Designing a minibinder against PilR

The target is the response regulatory domain of the response regulator protein PilR from Pseudomonas aeruginosa.

Target sequence: KALIVDDEPDIRELLEITLGRMKLDTRSARNVKEARELLAREPFDLCLTDMRLPDGSGLDLVQYIQQRHPQTPVAMITAYGSLDTAIQALKAGAFDFLTKPVDLGRLRELVATAL

Starting binder sequence: SEEERRRRKERYIRFLEEEAAENGLSEEDVRSMKRILARYLRFEPNLGDEEAIMRYIRRLVELFKESRQ

This is the structural model for those sequences.
């Protein structure tokens, strides 16, 4: 089961469809608050979070997961050209990152590592 | 075995050090990359997918190299 955290509906839909083809159940959150609520209610095998969320930073979510749910691998989805953001995510505890536009091959490889 | 896993991990770390040195990365950057690699390896349990791990190491070195310029 995977948690998708992104406020853009097209990105959420793309990830939901792609992960569904890989036989993963998904839950979606549009912001940090919703993501934390879902993480408190049920376990996840993977979390994919955007860097920019309406109510905070994806880095805060990565740190929260590392503190409260260290068994849950988390990856950051970053904007193209955001190399410093990708490094910040990795240093904060993400195991990997994806850049937009999402490369399906990279997404599949990332999911295979997490599982 | 656990000894085989340790030897593979040491080989991956050495490869990271060599790639970073070849690209002129600082010792501070190497320390950061080692911590990041260690986290990644926890989610790659058998450490046997050498091509994937080496690709990850190369991507990591390239990321740090590009962020410096």
């Amino acid at each position: 089961k995977a948690l998708i955290v992104d406020d853009e509906p097209d990105i959420r839909e793309l990830l939901e469809i792609t992960l569904g083809r890989m036989k993963l159940d998904t839950r979606s959150a549009r912001n940090v608050k919703e993501a934390r609520e879902l993480l408190a209610r049920e376990p996840f095998d993977l979390c994919l979070t955007d860097m920019r969320l309406p109510d905070g930073s994806g880095l805060d979510l990565v740190q929260y997961i590392q503190q409260r749910h260290p068994q849950t691998p988390v990856a950051m989805i970053t904007a193209y050209g955001s190399l410093d953001t990708a490094i910040q995510a990795l240093k904060a505890g993400a195991f990997d990152f994806l850049t937009k536009p999402v490369d399906l091959g990279r997404l599949r490889e990332l999911v295979a590592t997490a599982l | 075995s656990e000894e085989e896993r340790r030897r593979r991990k040491e080989r991956y770390i050495r490869f990271l050090e060599e790639e970073a040195a070849e690209n002129g990365l600082s010792e501070e950057d190497v320390r950061s990359m080692k911590r990041i690699l260690a986290r990644y390896l926890r989610f790659e349990p058998n450490l046997g997918d050498e091509e994937a791990i080496m690709r990850y190491i190369r991507r990591l070195v390239e990321l740090f190299k590009e962020s410096r310029q």

Every structure and outcome we discuss is a computed prediction, and none rests on a binding measurement.

We begin with R59Y, in the binder's third helix, which is predicted to weaken binding greatly. In the starting design, Arg59 forms a salt bridge with the target's Asp96, despite lying near the like charge of target Arg106. With tyrosine, the binder has no reliable placement. Tyrosine carries no positive charge, so losing that bridge is a plausible cause. The starting design remains the running best.

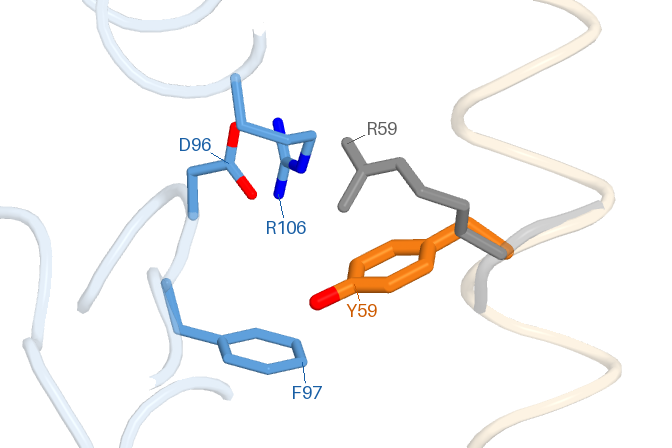
R59Y, with the old side chain in gray, the new one in orange, and target Asp96, Phe97 and Arg106 in blue. The close-ups each come from a single predicted structure, whose polar contacts are dashed; the text follows the consensus of the predictions, so the two can differ.

The next design pairs R59Y with F64W, on the same helix, and is far inferior by the score. The original Phe64 rests against target Ile87 and Lys91, but the new complex is too uncertain to read. Since R59Y is already damaging alone, all we learn about the larger ring is that it offers no rescue.

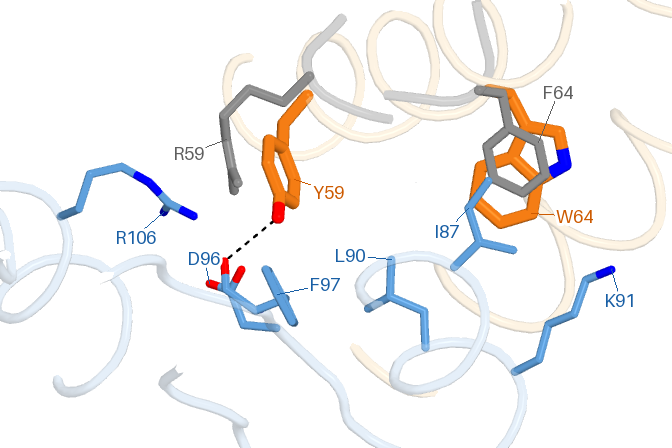
R59Y and F64W, with target Ile87, Lys91, Asp96 and Arg106 among the residues drawn.

Now take R39L in the second helix with S67K in the third. Together they are predicted to weaken binding sharply. Beforehand, binder Arg39 lies against target Gly93, while binder Ser67 only grazes target Leu83, Asp84 and Ile87. Afterward there is no dependable arrangement to inspect, and we cannot divide the blame.

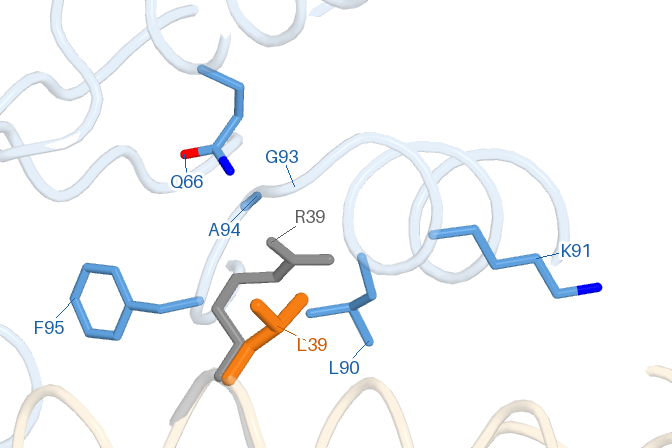
R39L laid onto the earlier design's pose, near target Leu90, Gly93 and Ala94.

A52R, in the third helix, is superior by the score. The small alanine hardly reaches target Glu109, whereas arginine lies against it. The likely benefit is reach, perhaps helped by a positive charge near an acidic residue, although no salt bridge appears. We carry Arg52 forward in the running best.

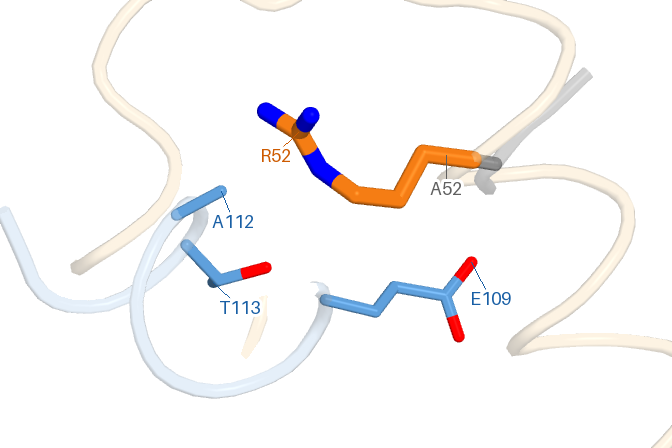
A52R beside target Glu109, Ala112 and Thr113.

One turn along that helix, R55A is predicted to weaken binding. Binder Arg55 makes a salt bridge with target Glu109, and alanine keeps no consistent contact with the target. Having the binder's Arg52 next to the same glutamate apparently does not replace that charge pair, so Arg55 stays.

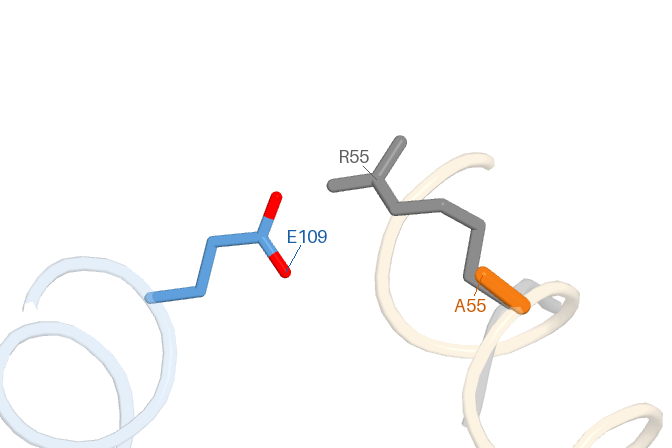
R55A and target Glu109.

Combining Y40W in the second helix with E44Q in the following loop gives a design that is inferior by the score. Binder Tyr40 and Glu44 both hydrogen-bond to target Thr113. Tryptophan still covers target Phe95 and Thr113 but makes no such bond, and glutamine only brushes the threonine. Binder Arg39 also loses a hydrogen bond to the backbone of target Gly93. These polar losses probably matter, though neither substitution is tested alone.

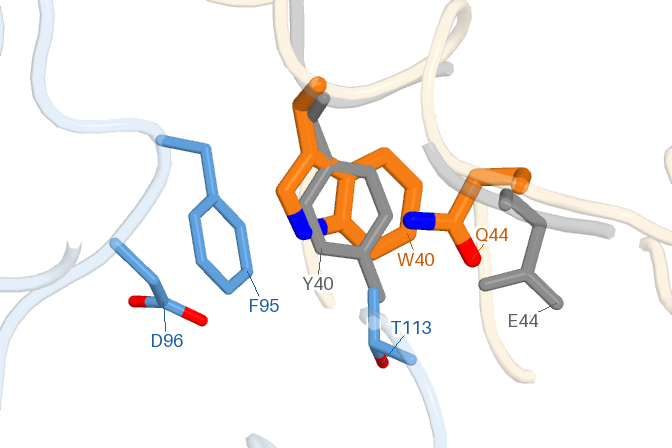
Y40W and E44Q with target Phe95, Asp96 and Thr113.

With F43W, in the second helix, the score is essentially unchanged. Phenylalanine sits against target Pro73 and Phe95, and the larger tryptophan also reaches Gln71, Thr72 and Thr113. Elsewhere, binder Glu44 settles against target Thr113, while binder Arg39 loses its bond to the target's Gly93 backbone. Gains and losses may cancel, and the running best keeps Phe43.

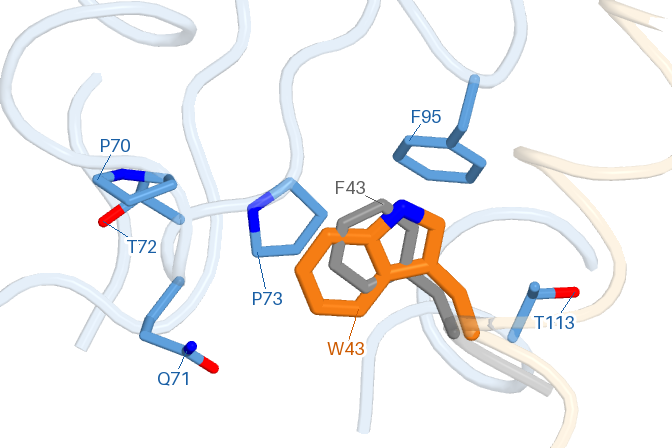
F43W among target Gln71, Thr72, Pro73, Phe95 and Thr113.

Next come I36K in the second helix and F64Y in the third, which are predicted to weaken binding severely. Binder Ile36 normally touches target Leu90, and binder Phe64 meets target Ile87 and Lys91. The altered binder cannot be placed with confidence. Adding a charge and a hydroxyl to this largely nonpolar patch may be costly, because both groups prefer water, but either substitution could be responsible.

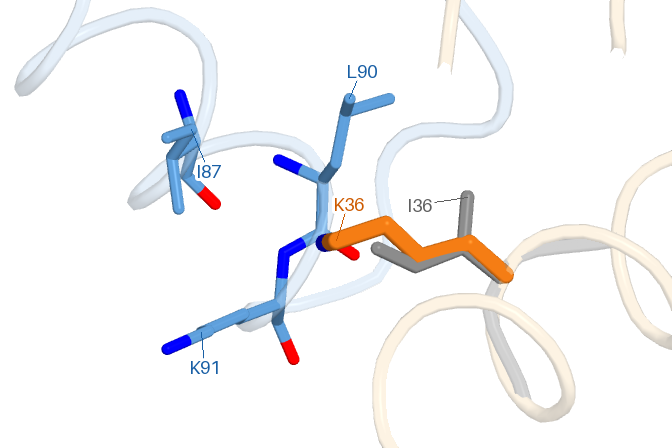
I36K laid onto the earlier design's pose, with target Ile87, Leu90 and Lys91.

L63I, in the third helix, is inferior by the score. Leucine nestles among target Leu83, Ala86, Ile87 and Phe97, and isoleucine loses the contact with Ala86. The two side chains have the same atoms, but isoleucine branches closer to the backbone. This suggests that the patch is sensitive to shape as well as hydrophobicity.

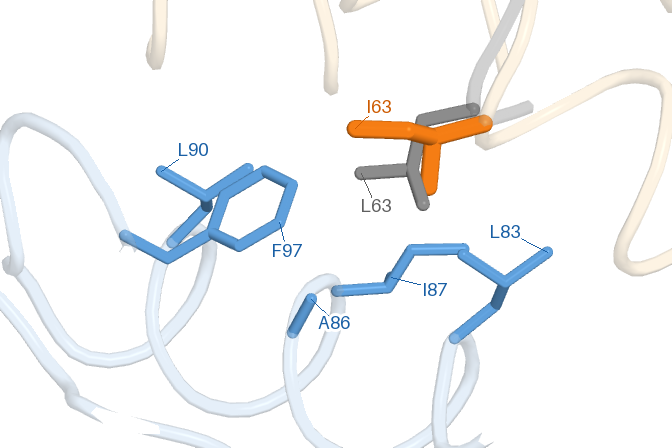
L63I with target Leu83, Ala86, Ile87, Leu90 and Phe97.

Returning to binder position 52, we find that R52N is predicted to weaken binding. Arginine lies along target Glu109, whereas the shorter, neutral asparagine merely skims target Thr113. Like the original alanine, it seems to lack the reach or charge that suits this site.

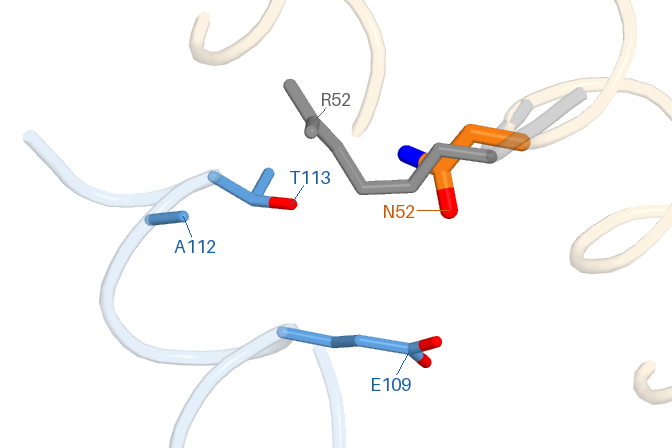
R52N near target Glu109, Ala112 and Thr113.

The design with Y40M is far inferior by the score. Methionine keeps tyrosine's contacts with target Phe95 and Thr113 but gives up the hydrogen bond to the threonine, and it replaces a rigid ring with a flexible chain. Tryptophan lacks that bond too, so the hydroxyl plausibly matters, although we cannot separate its contribution from the shape of the ring.

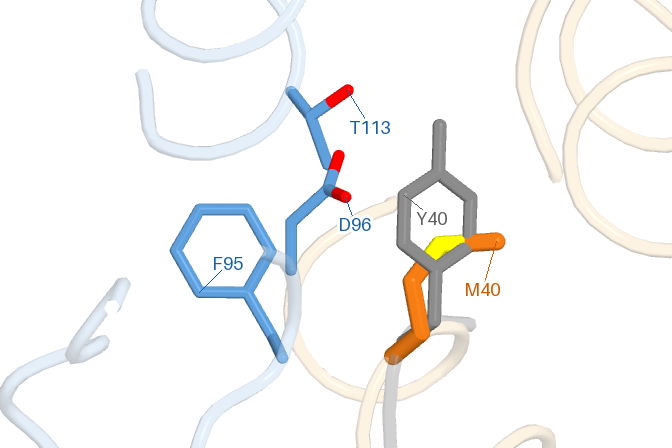
Y40M beside target Phe95, Asp96 and Thr113.

P45K, in the loop between the second and third helices, is predicted to strengthen binding greatly. Proline makes only glancing contact with target Thr113 and Leu115, and lysine does much the same while also brushing Ala114. Elsewhere, binder Glu44 now rests against target Thr113, and binder Arg59 against target Arg106. These modest changes do not explain so large a gain. Perhaps removing proline's backbone constraint lets the loop settle better. Lys45 joins Arg52 in the running best.

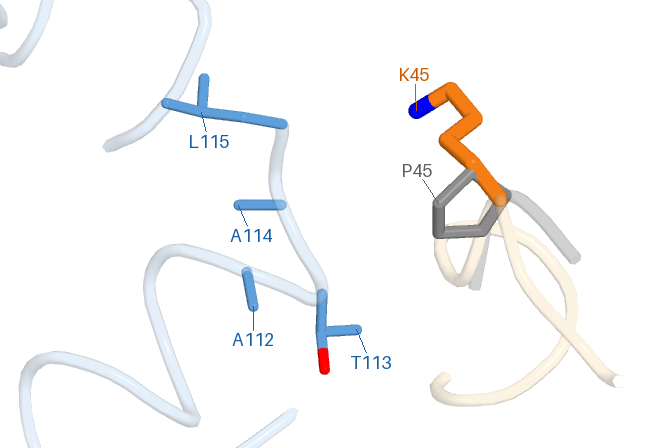
P45K alongside target Ala112, Thr113, Ala114 and Leu115.

On this background, F43Y leaves predicted binding about where it was. Binder Phe43 now touches target Gln71, Thr72, Pro73 and Phe95. Tyrosine adds a hydrogen bond to the backbone of target Pro70 but drops the Gln71 contact. That looks like an even trade, and the running best is unchanged.

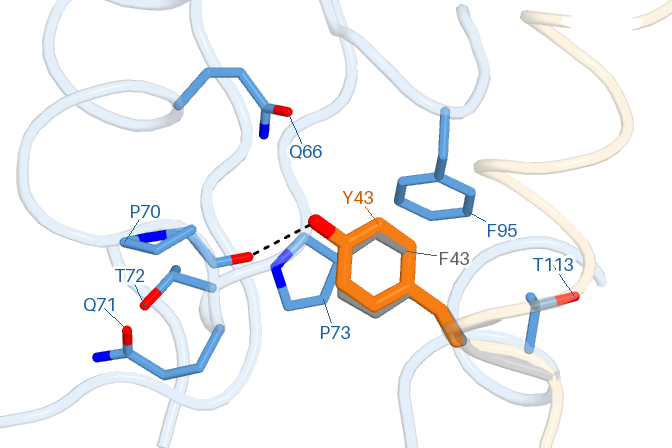
F43Y with target Gln66, Pro70, Gln71, Thr72, Pro73 and Phe95.

When R39N accompanies F43Y, the design is superior by the score. Binder Arg39 hydrogen-bonds to the backbone of target Leu90 and Gly93, and asparagine keeps only the Gly93 bond. Binder Tyr43, however, retains all of phenylalanine's contacts while bonding to target Gln66 and the Pro70 backbone. Binder Arg42 gains a bond to that glutamine as well. Since F43Y alone is neutral, Asn39 makes the difference in this pairing, possibly by leaving its neighbors more room. Both substitutions enter the running best.

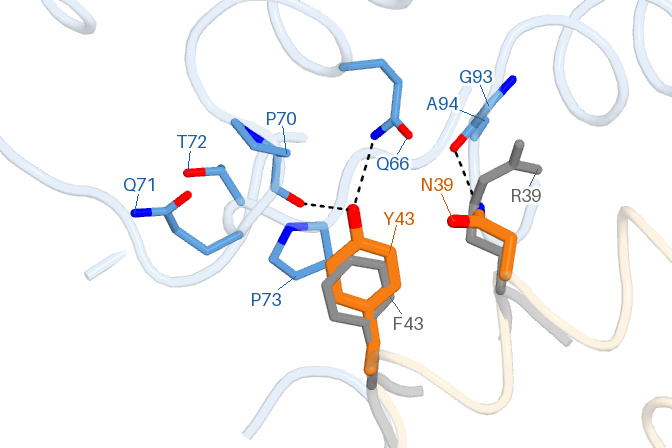
R39N and F43Y with target Gln66, Pro70, Pro73 and Gly93.

N39Q together with K45S is predicted to weaken binding. Glutamine preserves asparagine's bond to the backbone of target Gly93, yet binder Arg42 and Tyr43 both lose their bonds to target Gln66. In the running best, Lys45 bonds to the backbone of target Ala114, whereas serine just grazes target Leu115. Losses at either site could account for the result.

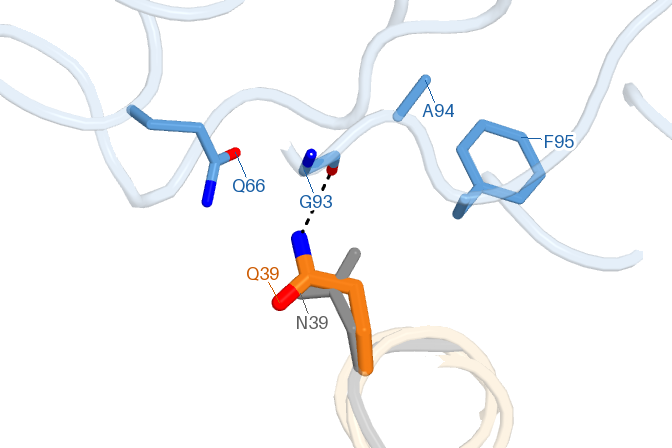
N39Q near target Gln66, Gly93, Ala94 and Phe95.

Pairing K45L in the loop with Y56W in the third helix is inferior by the score. Leucine trades the bond to target Ala114 for nonpolar contact with target Leu115. Binder Tyr56 bonds to the backbone of target Phe95, while tryptophan bonds to target Asp96 instead. Meanwhile, binder Arg59 switches its salt bridge from target Asp96 to Glu109, and binder Phe64 leaves target Lys91. The new contacts apparently fail to repay the old ones.

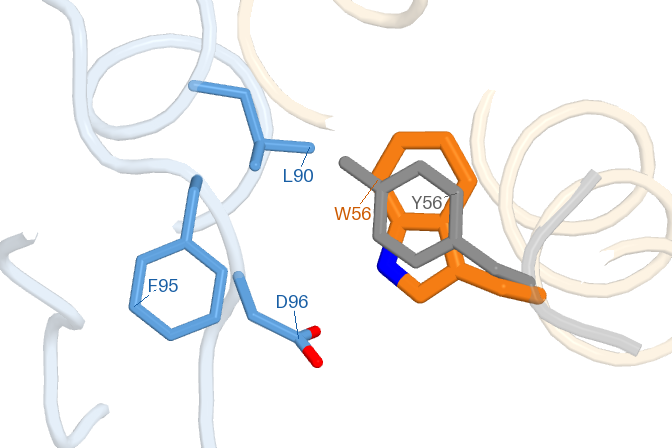
Y56W with target Leu90, Phe95 and Asp96.

A design carrying Y43M and R52Y is predicted to weaken binding by a wide margin. Of the many partners of binder Tyr43, methionine keeps only target Pro73. Binder Arg52 by now touches target Glu109 and Ala112 and bonds to Thr113; tyrosine loses Ala112 but adds a bond to the Glu109 backbone. Hydrogen bonds from binder Arg42, Glu44 and Lys45 also disappear. Losing the ring at position 43 is a tempting explanation, but it is not isolated here.

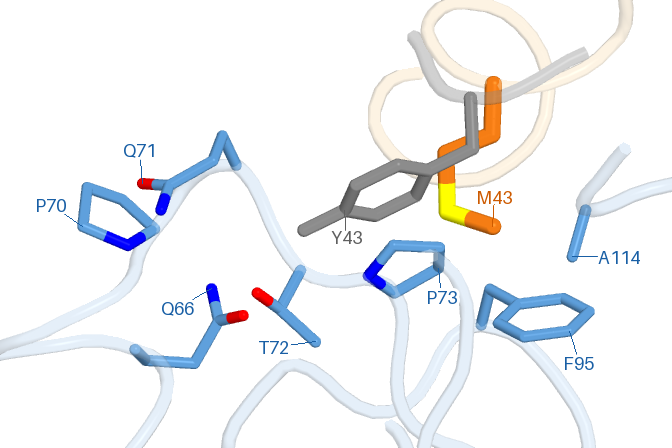
Y43M among target Gln66, Pro70, Gln71, Thr72, Pro73 and Phe95.

E44F with R52W comes out inferior by the score. Phenylalanine still touches target Thr113, and tryptophan still meets target Glu109 and Ala112, but the hydrogen bonds that both original residues make to Thr113 are gone. Binder Lys45 loses its bond to target Ala114, and binder Arg59 and Phe64 lose some packing. Aromatic bulk seems a poor replacement for this polar network.

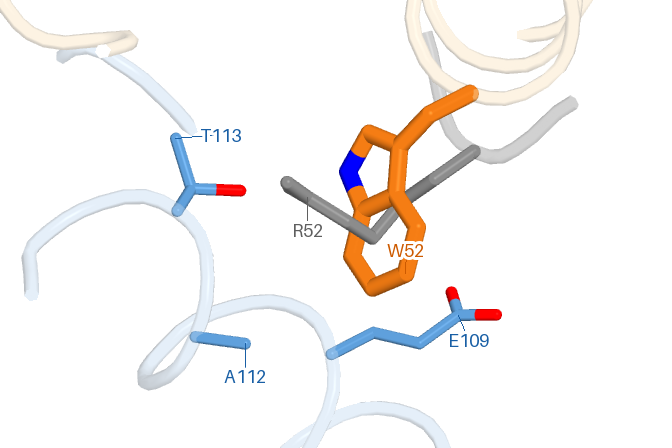
R52W beside target Glu109, Ala112 and Thr113.

Now consider I36L with S67Y, which is predicted to weaken binding. Leucine keeps isoleucine's contact with target Leu90 and adds Lys91. Tyrosine lies against target Leu83, Asp84 and Ile87, which serine scarcely reaches, and bonds to Asp84. However, binder Phe64 loses target Ile87, binder Arg42 loses its bond to target Gln66, and binder Lys45 shifts its hydrogen bonding from target Ala114 to Thr113. The local gains may come at the expense of the wider fit.

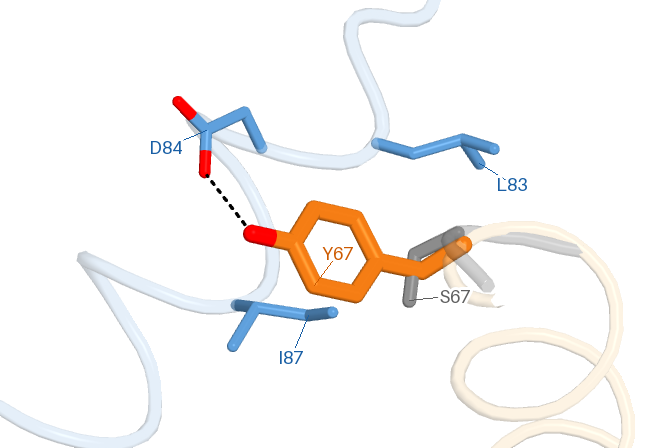
S67Y with target Leu83, Asp84 and Ile87.

The best design overall therefore carries R39N, F43Y, P45K and A52R. It is far superior to the start by the score, and its interface is predicted with confidence.

Final binder sequence: SEEERRRRKERYIRFLEEEAAENGLSEEDVRSMKRILANYLRYEKNLGDEERIMRYIRRLVELFKESRQ

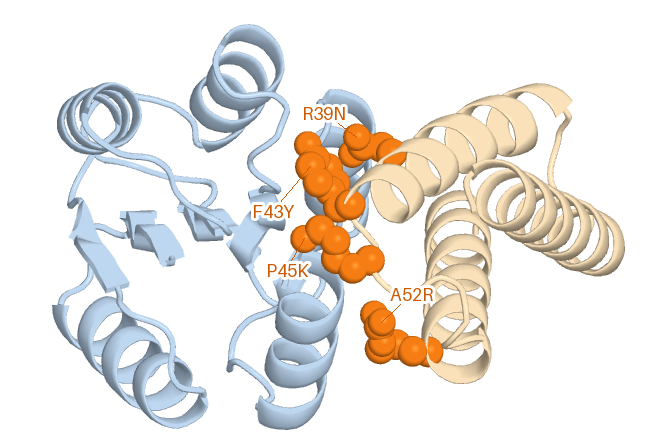
The whole final complex, with the target in pale blue, the binder in pale orange, and side chains that differ from the start as orange spheres.

So what does PilR want from a binder? The predictions favor nonpolar side chains against the target helix running from Leu83 to Lys91, supplied by binder Ile36, Leu63 and Phe64, with leucine preferred to isoleucine at 63. They favor arginines along the binder's third helix, at 52 and 55 facing target Glu109 and at 59 facing target Asp96. Around target Phe95, they favor aromatic rings, with binder Tyr40 bonding to target Thr113 and binder Tyr56 to the Phe95 backbone. Binder Tyr43 does best alongside the short, polar Asn39, where it joins binder Arg42 in bonding to target Gln66.

In the binder's loop, the predictions favor lysine over proline at 45, and keeping Glu44 bonded to target Thr113. They argue against removing the salt bridges, making the nonpolar patch more polar, or trading established hydrogen bonds for bulk. A larger side chain that touches more of this target is no assurance of stronger predicted binding.